The nanobody covered a largely helical patch on an ester cyclase from a Dehalococcoidia bacterium, together with an adjoining loop and strand. All structures and binding changes described here were predicted by computation, and none was observed experimentally.

Target sequence: MDIREIAEKWMQADEIAFQYGDFHGLEEIESPDIIFHMLPAPDIVGFEAHKQYIVNGRKSITDLKQEMEYLTGDGNVCALSFKEQVTLNVDNPRNQISAGSPFHVNALFVLRCQNEKVVEIWMNHSFSTN

Starting nanobody: QVQLVESGGGLVQAGGSLRLSCAASGISLSEHNNGWYRQAPGKERELVAGILGRRTRTYYADSVKGRFTISRDNAKNTVYLQMNSLKPEDTAVYYCAAHEHEEEQKNYWGQGTQVTVSS

Predicted starting complex, target first:
Amino acid sequence: MDIREIAEKWMQADEIAFQYGDFHGLEEIESPDIIFHMLPAPDIVGFEAHKQYIVNGRKSITDLKQEMEYLTGDGNVCALSFKEQVTLNVDNPRNQISAGSPFHVNALFVLRCQNEKVVEIWMNHSFSTN
Amino acid sequence: QVQLVESGGGLVQAGGSLRLSCAASGISLSEHNNGWYRQAPGKERELVAGILGRRTRTYYADSVKGRFTISRDNAKNTVYLQMNSLKPEDTAVYYCAAHEHEEEQKNYWGQGTQVTVSS
């Protein structure tokens, strides 16, 4: 698989994990030792920790609409854009998010791949309310 | 009461086709993620095909891409799985599901329909 094919499989697997709670595709495409940098939050180290992060996020999400886009890639590195509309069942007052009110997430992801698996991810995101 | 009722399973020769139907009552399928799952004896249930929410974006497991097609008729509140070029490996109980994002335990499942593909 070239870098674009790996990224497209990863984007689909990530969406299925969030939308269906099905982790089979994500486990196949991620290294067991994947490192996920969620700046400024602490790193998530390992596939099992990444899976748990998604499991926990799904507990509060009541609606999720996702658009994901491959931006560019070369060699073993690619960049992706995520645009999401999210509704939660809990407040997040630090980000001025109210339960039941939709908000938007814009995220950029950089993926590093090795042996046709994702081994490292950098993510930065911003929230907006309308 | 929410009900999902699968139909259209049966015995078919390899290379044949079947169309599964899942009629829903008590919920609107267009407001949920819909999925077809299958479970062969001694194996875990696997997601085979999905329709994501109100969008028409679809998902297919690699093992069925190009052979299976998921579709939804919102007026009939019914989701379909068209299965072509069937293989003995496709033999399983097929389950229809509708997923609510709030709580995984509120996912709705049909009782399943058996598909058997003879060689």
């Amino acid at each position: 698989m070239d870098i674009r094919e790996i990224a497209e499989k990863w984007m689909q697997a990530d969406e299925i994990a969030f939308q269906y709670g099905d982790f089979h595709g994500l486990e196949e495409i991620e290294s067991p030792d994947i490192i996920f940098h969620m700046l400024p939050a602490p790193d998530i180290v390992g596939f099992e920790a990444h899976k748990q992060y998604i499991v926990n996020g799904r507990k509060s999400i009541t609606d999720l609409k996702q658009e994901m886009e491959y931006l560019t890639g070369d060699g073993n590195v690619c960049a992706l854009s995520f645009k999401e509309q999210v509704t939660l069942n809990v407040d997040n007052p630090r980000n001025q998010i109210s339960a039941g009110s939709p908000f938007h997430v814009n995220a950029l992801f950089v993926l590093r791949c090795q042996n046709e698996k994702v081994v490292e991810i950098w993510m930065n995101h911003s929230f907006s309310t309308n | 009461q929410v009900q999902l009722v699968e139909s259209g399973g049966g015995l078919v020769q390899a290379g044949g086709s079947l169309r599964l139907s899942c009629a829903a009552s008590g919920i609107s399928l267009s407001e949920h993620n819909n999925g077809w799952y299958r479970q062969a004896p001694g194996k875990e249930r696997e997601l085979v095909a999905g329709i994501l929410g109100r969008r028409t974006r679809t998902y297919y497991a690699d093992s069925v891409k190009g052979r299976f097609t998921i579709s939804r008729d919102n007026a009939k509140n019914t989701v379909y799985l068209q299965m072509n070029s069937l293989k003995p490996e496709d033999t399983a109980v097929y389950y229809c599901a509708a997923h609510e994002h709030e709580e995984e335990q509120k996912n709705y499942w049909g009782q399943g329909t058996q598909v058997t593909v003879s060689s």

Residues were numbered sequentially along each chain, without an antibody numbering scheme. On the target, one helical stretch presented K9, Q12, E15, I16, Q19 and Y20, with D22 and H24 just beyond. Another helix carried R58 and K59 and led through I61 into a strand running from D63 to E67. The binder met this surface with all three CDR loops and part of its framework. Each trial made one or more swaps in the incumbent, the best design up to that point.

Trial 1 made R55S/R57A/Y59W/E104L, and by the model's reckoning this was a far weaker binder than the starting design. In CDR2, R55 and R57 had formed salt bridges with target E67 and E15, respectively, while Y59 had rested against target Q12 and I16. E104, in CDR3, had no stable contact. The variant could not be placed reliably on the target. Removing both arginines and enlarging the ring were plausible causes, but their effects could not be separated.

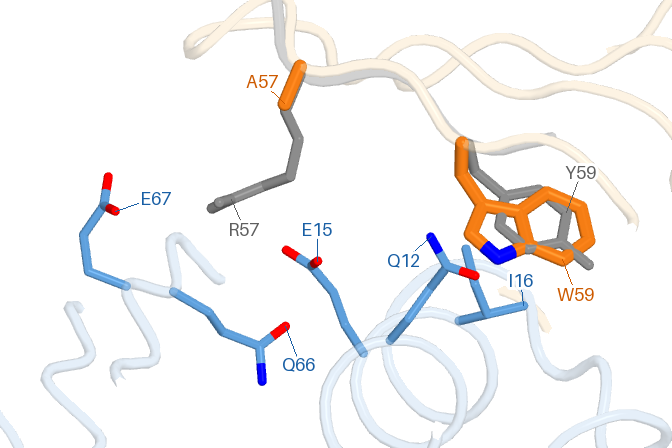
Y59W and R57A overlaid on the earlier pose near target Q12, E15, I16, Q66 and E67, with old side chains in gray, new ones in orange and target residues in blue. Only one of the repeated predictions is pictured each time, with dashes for its possible hydrogen bonds; the description keeps to bonds found in a majority of the models.

For Y59T, in trial 2, the predicted verdict on binding was strongly unfavorable. This swap alone left the binder without a dependable pose. Threonine keeps a hydroxyl but is short and branched, so it probably could not cover target Q12 and I16 as the tyrosine ring had.

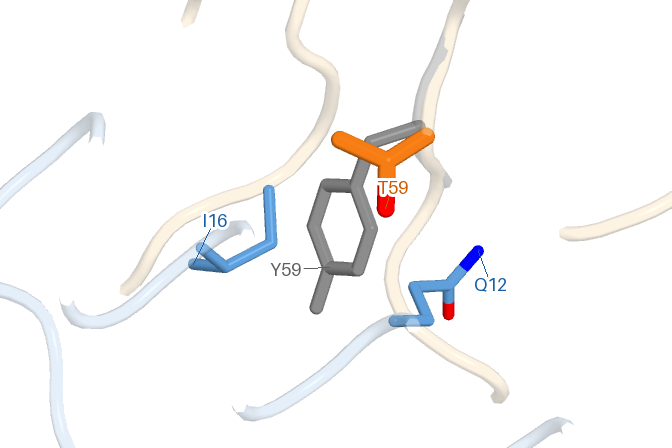
Y59T overlaid on the earlier pose, beside target Q12 and I16.

With H101I/E102S, in trial 3, modelled binding improved. In CDR3, H101 had lain against target Q19 and T62, and E102 had only grazed T62. The new I101 nestled among target Q19, I61, D63 and L64, and its backbone hydrogen-bonded to R58. S102 made a main-chain hydrogen bond with the backbone of target I61. A branched hydrocarbon seemed well suited to the greasy I61 and L64, although either swap could have contributed. The variant became the incumbent.

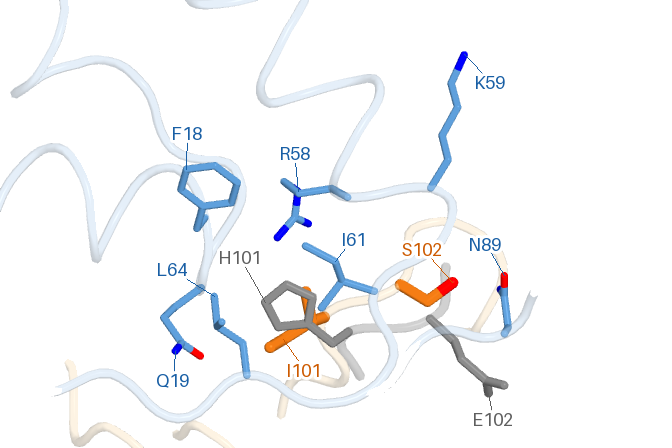
H101I/E102S among target residues including Q19, R58, I61 and L64.

Trial 4 introduced G35Q/R57H/Y59G/S102T, and predicted affinity sank far below the incumbent's. No trustworthy pose emerged. Glycine at 59 removed the side chain covering target Q12 and I16, and the shorter, mostly neutral histidine at 57 was a poor candidate to inherit the salt bridge with target E15. The other swaps added bulk near target Y20 and I61. Given trial 2, losing the tyrosine might have been enough by itself.

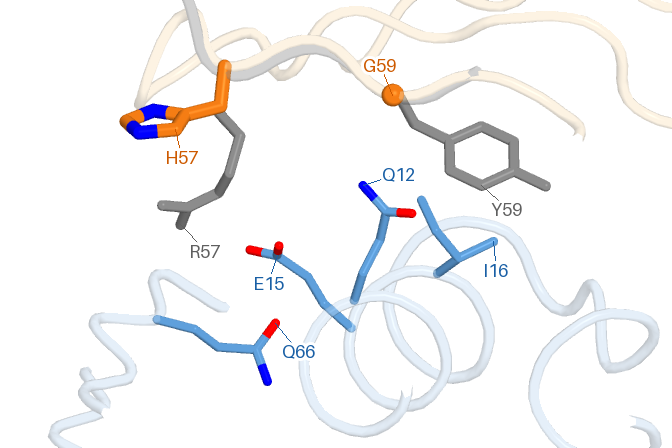
R57H and Y59G overlaid on the earlier pose, with target Q12, E15, I16 and Q66.

In trial 5, the modelled grip of the I51L/Y59D variant loosened sharply. Its position on the target was again uncertain. I51, in CDR2, had hydrogen-bonded to target Y20 through its backbone, which leucine could in principle also do. Aspartate at 59 was the likelier culprit, since it put a short, charged group where a ring had covered the hydrophobic target I16, close to the acidic E15.

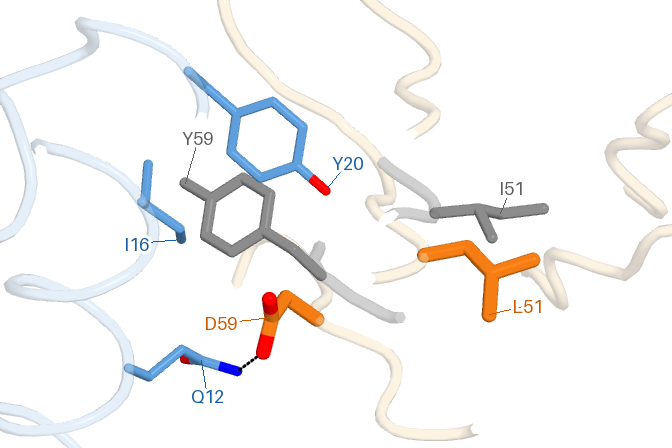
Y59D and I51L with target Q12, I16 and Y20.

Adding E31D/L52T/R54A/R55D in trial 6 was predicted to make binding tighter. In CDR2, L52 had touched target E15, Q19 and Y20, whereas the smaller T52 touched only Q19. Binder Y59 now extended its contacts to E15 and Y20 and hydrogen-bonded to E15, suggesting that it used the vacated space. Position 55 gave up its salt bridge with target E67, and the new aspartate lay against target K65. Removing two arginines near that lysine may have eased repulsion. Positions 31 and 54 made no stable contact before or after. All four swaps were carried forward, with none tested alone.

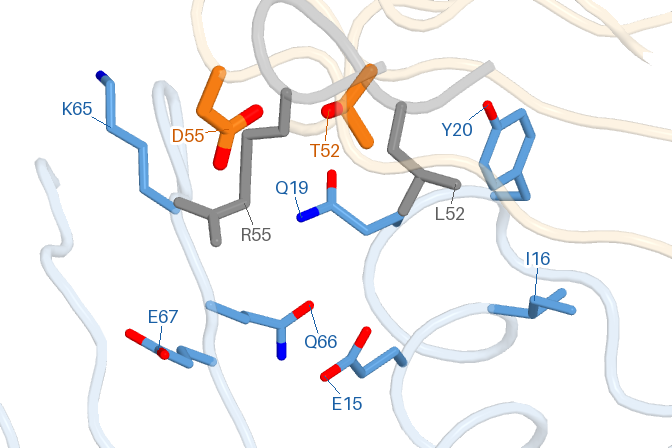
L52T and R55D with target residues including E15, Q19, Y20, K65 and E67.

Trial 7 tested G50N, which the model judged a far weaker binder than the incumbent. G50, in CDR2, had just brushed target Y20, and the variant had no well-defined pose. There was probably too little room for an asparagine side chain beside the target's ring, and crowding there could have disturbed the backbone hydrogen bond from neighbouring binder I51.

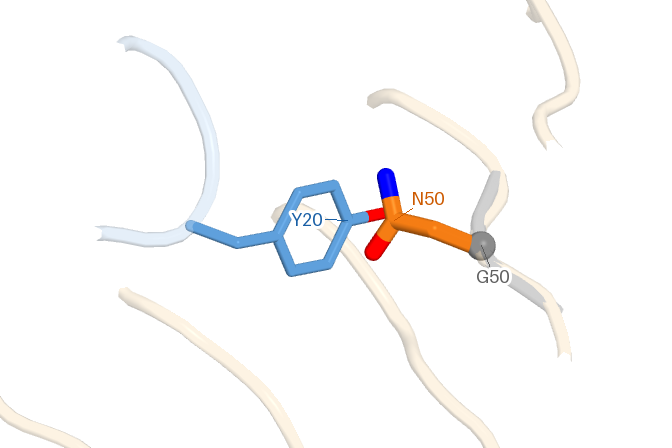
G50N overlaid on the earlier pose, next to target Y20.

For I101E/S102W, in trial 8, the computed verdict was heavily unfavorable. I101 had sat against target I61 and L64, but the glutamate found no lasting partner. W102 spread across target F18, Q19, R58, I61, T62 and L64, without the backbone hydrogen bond that S102 had made to I61. Elsewhere, the framework gained contacts with target D22 and Q12, while binder Y59 lost its contact with Q12 and its hydrogen bond to E15. The tryptophan's broad footprint apparently did not make up for these losses and a charge introduced beside a hydrophobic patch.

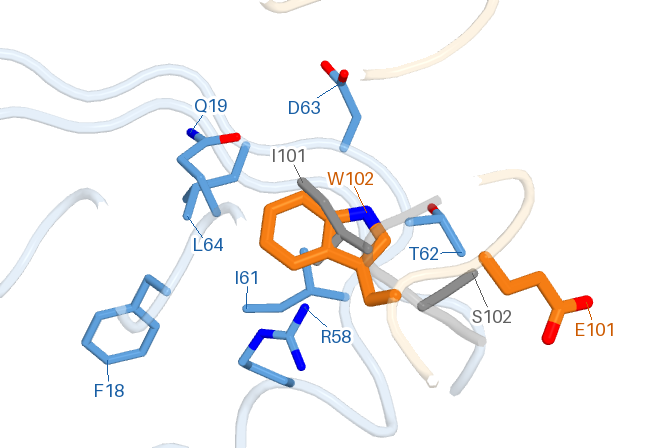
S102W and I101E with target residues including F18, Q19, R58, I61 and L64.

With G35M/Y59N/I101L/S102D, in trial 9, predicted binding worsened. M35, in CDR1, leaned on target Y20, and N59 hydrogen-bonded to that residue, but position 59 no longer reached target Q12 or E15. L101 and D102 made only glancing contacts where isoleucine and serine had been seated. Binder N34 also lost its backbone hydrogen bond to Y20. New hydrogen bonds to target Q12, D22 and R58 seemed insufficient to offset the looser fit.

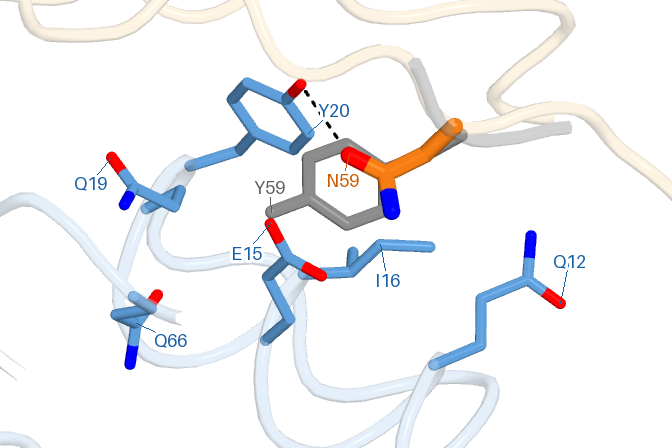
Y59N with target residues including Q12, E15, I16 and Y20.

Trial 10 made the single swap H99I, and predicted affinity rose above the incumbent's. Both histidine and isoleucine at this CDR3 position rested against target Y20, and nearby binder I101 regained contact with target Q19. A nonpolar side chain probably suited the aromatic ring better, because burying it does not require stripping water from polar nitrogens. I99 was retained.

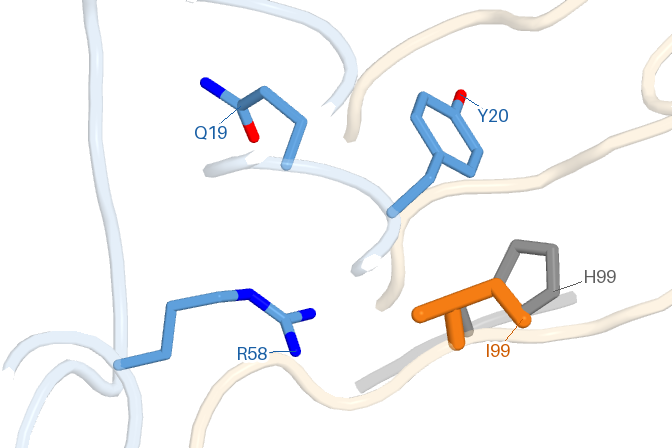
H99I with target Q19, Y20 and R58.

In trial 11, the computed grip of the N33S/I101Q variant slackened greatly. N33, in CDR1, had hydrogen-bonded to both the side chain and the backbone of target Q19. Serine kept the side-chain bond and the contact with target Y20 but lost the bond to the backbone. Q101 hydrogen-bonded to Q19 while giving up isoleucine's close fit against target Q19, R58 and I61. Either loss could have mattered, and the new polar contact evidently did not compensate.

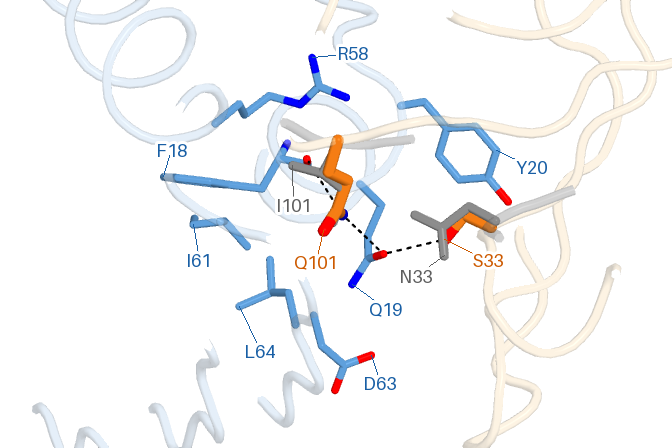
I101Q and N33S with target residues including Q19, Y20, R58 and I61.

Adding G53S/E100S in trial 12 was expected to strengthen binding. Neither G53 nor its replacement in CDR2 engaged the target consistently. In CDR3, E100 had been free of stable contacts, whereas S100 hydrogen-bonded through its backbone to target R58. Binder I101 traded its side-chain contact with R58 for target T62 and L64, binder E103 reached target V55, and binder S102 lost its backbone bond to I61. The gain may have come from resettling the loop, though the contacts offered no single cause. Both swaps entered the incumbent.

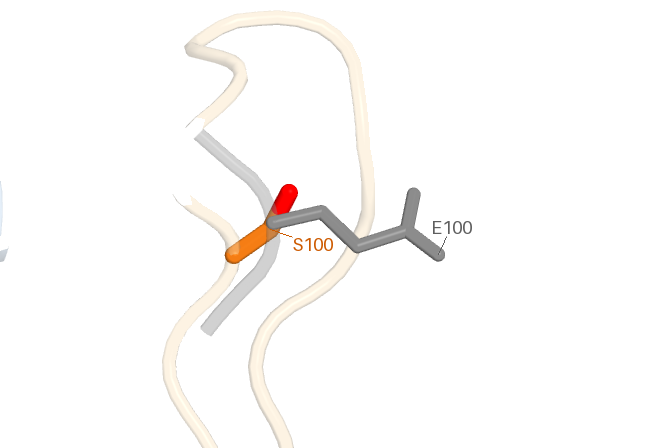
E100S, with no target residue near enough to be drawn.

Trial 13 tested H32Y/N34D, and by the model's estimate it bound about as well as the incumbent. In CDR1, position 32 had no regular target contact with either side chain. Position 34 kept its hydrogen bond to target Y20, presumably because that bond came from the main chain. Binder N33 drew closer to target Q19, but the swaps were not kept.

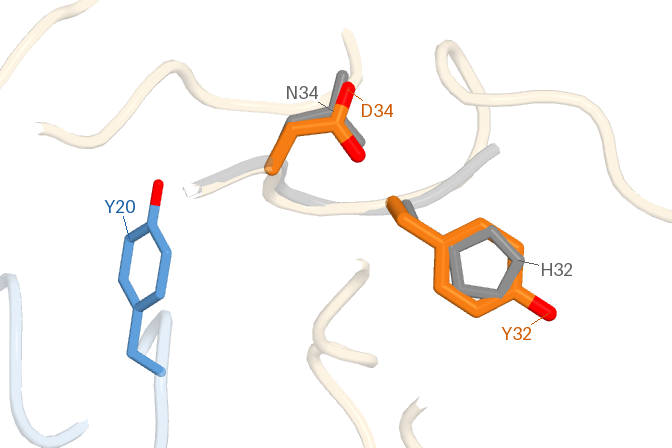
N34D and H32Y with target Y20.

For T56D/R57K, in trial 14, the predicted verdict was favorable. R57 had lain against target E15 and formed a salt bridge with it. K57 paired with both E15 and E67 and hydrogen-bonded to the backbone of target Q66. The flexible lysine thus appeared to link the acidic groups of the helix and the strand. Position 56 made no stable contact either way, although an indirect contribution could not be excluded. This variant became the incumbent.

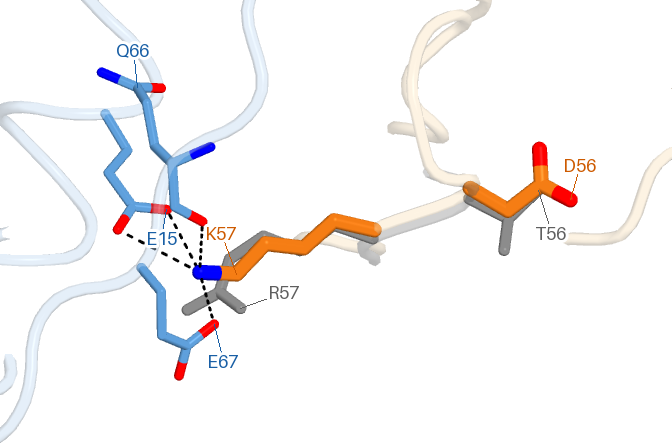
R57K and T56D with target E15, Q66 and E67.

With Y59L/I99V, in trial 15, modelled binding held roughly steady. Leucine preserved the tyrosine's contacts with target Q12, E15, I16 and Q19, losing the contact with Y20 and the hydrogen bond to E15. V99 still met Y20, and framework residues E46 and L47 gained contacts with target H24 and D22, respectively. In this setting a sizeable nonpolar side chain seemed able to stand in for the ring at 59. The incumbent was unchanged.

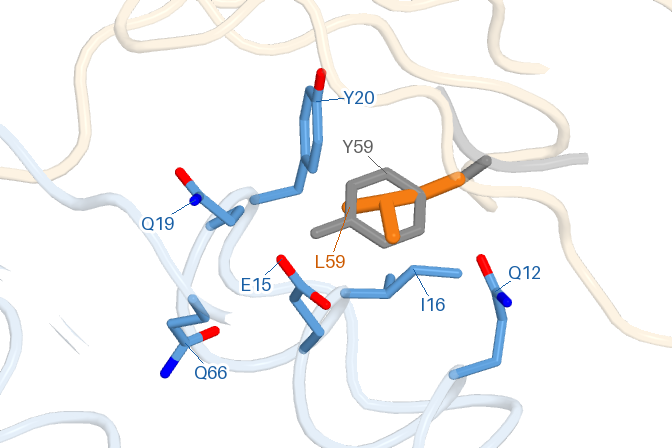
Y59L with target residues including Q12, E15, I16, Q19 and Y20.

Trial 16 made H32Y/I99R, and predicted affinity fell below the incumbent's. R99 hydrogen-bonded to the backbone of target Y20 in place of isoleucine's nonpolar contact with that residue. Binder L47 lost touch with target I16, while binder S102 gained a bond to the backbone of target K59. H32Y again made no lasting contact and had been tolerated in trial 13, which pointed to the long, charged arginine as the probable cause.

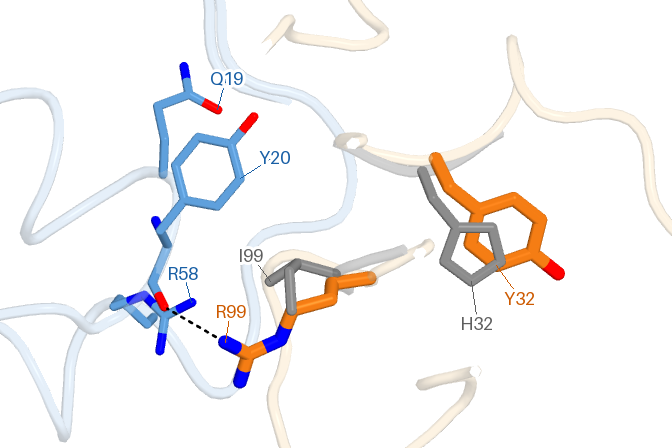
I99R and H32Y with target Q19, Y20 and R58.

In trial 17, the modelled grip of the N34R/S102D variant neither tightened nor loosened appreciably. R34 kept the backbone hydrogen bond to target Y20, as aspartate had. Where S102 had only skimmed the surface, D102 lay against target K59 and hydrogen-bonded to the backbone of target S60. Binder I101, however, exchanged its contacts with target Q19, R58 and L64 for one with D63. Gains and losses may have cancelled, and neither swap was kept.

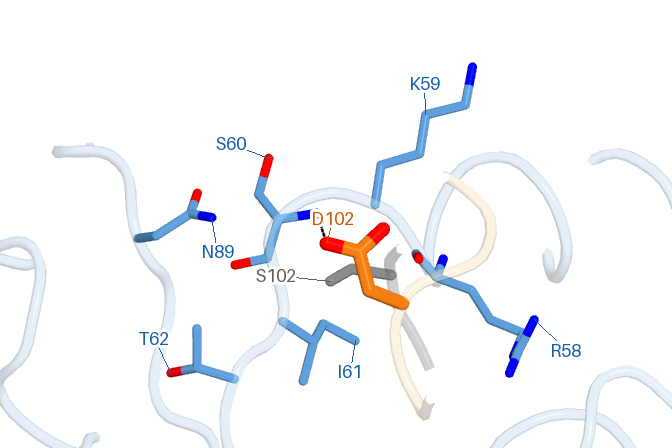
S102D with target residues including R58, K59, S60 and I61.

Adding N33P/S100T in trial 18 was predicted to weaken binding. Proline still touched target Q19 and Y20 but could not reproduce asparagine's hydrogen bonds to Q19. T100 lost the serine's faint contact with target R58. Binder I101 let go of Q19 and R58, and binder E44 lost its bond to target H24. A new salt bridge from binder E104 to R58 and a restored backbone bond from binder S102 to target I61 apparently fell short of covering these losses.

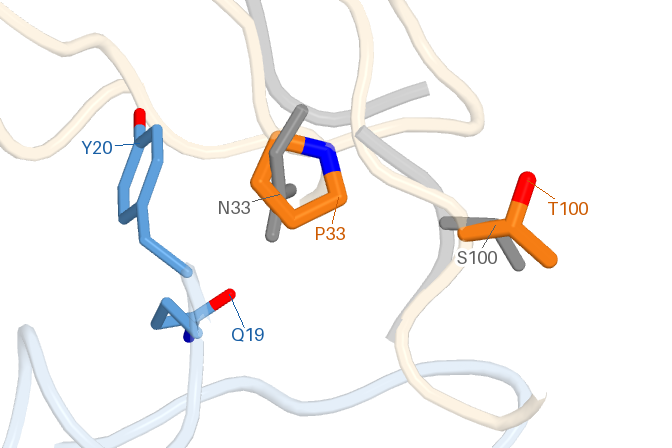
N33P and S100T with target Q19 and Y20.

The best design overall was therefore that of trial 14, carrying E31D/L52T/G53S/R54A/R55D/T56D/R57K/H99I/E100S/H101I/E102S. It was predicted to bind far better than the starting nanobody, with a confidently modelled interface.

Final nanobody: QVQLVESGGGLVQAGGSLRLSCAASGISLSDHNNGWYRQAPGKERELVAGITSADDKTYYADSVKGRFTISRDNAKNTVYLQMNSLKPEDTAVYYCAAISISEEQKNYWGQGTQVTVSS

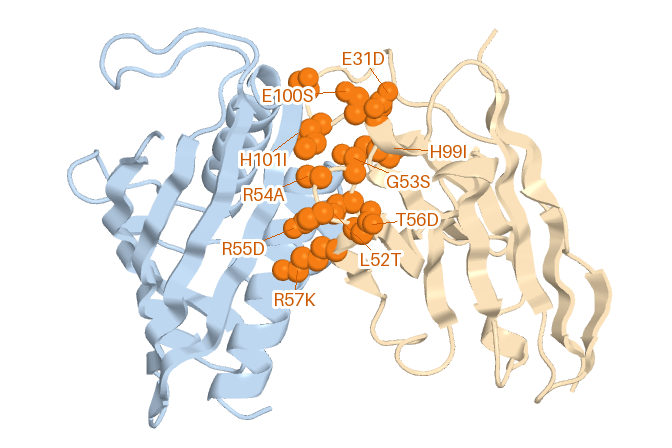
The final complex, with the target in pale blue, the binder in pale orange and side chains that differ from the start as orange spheres.

Taken together, the predictions favored a binder that surrounded target Q19 and Y20 and placed hydrophobic side chains on the nonpolar surfaces nearby. The preferred residues were a large one at binder position 59 to cover target Q12 through Y20 (tyrosine, with leucine tolerated), a branched aliphatic one at 99 against Y20, and isoleucine at 101 against target I61 and L64. Asparagine at 33 supplied hydrogen bonds to Q19, while the backbones of 34 and 51 held Y20, leaving the side chain at 34 fairly free. In CDR2, the favored combination had a small residue at 52, lysine at 57 between target E15 and E67, and no arginines at 54 and 55 beside target K65. Binder framework residues E44, L47, Y60 and D62 completed the interface, although they were never varied.

The predictions disfavored small or charged residues at 59 and an added side chain at 50, with single swaps supporting each warning. Evidence from combined swaps also argued against arginine at 99, polar or acidic residues at 101, and replacing N33. Extra hydrogen bonds generally did not rescue variants that gave up close hydrophobic contact.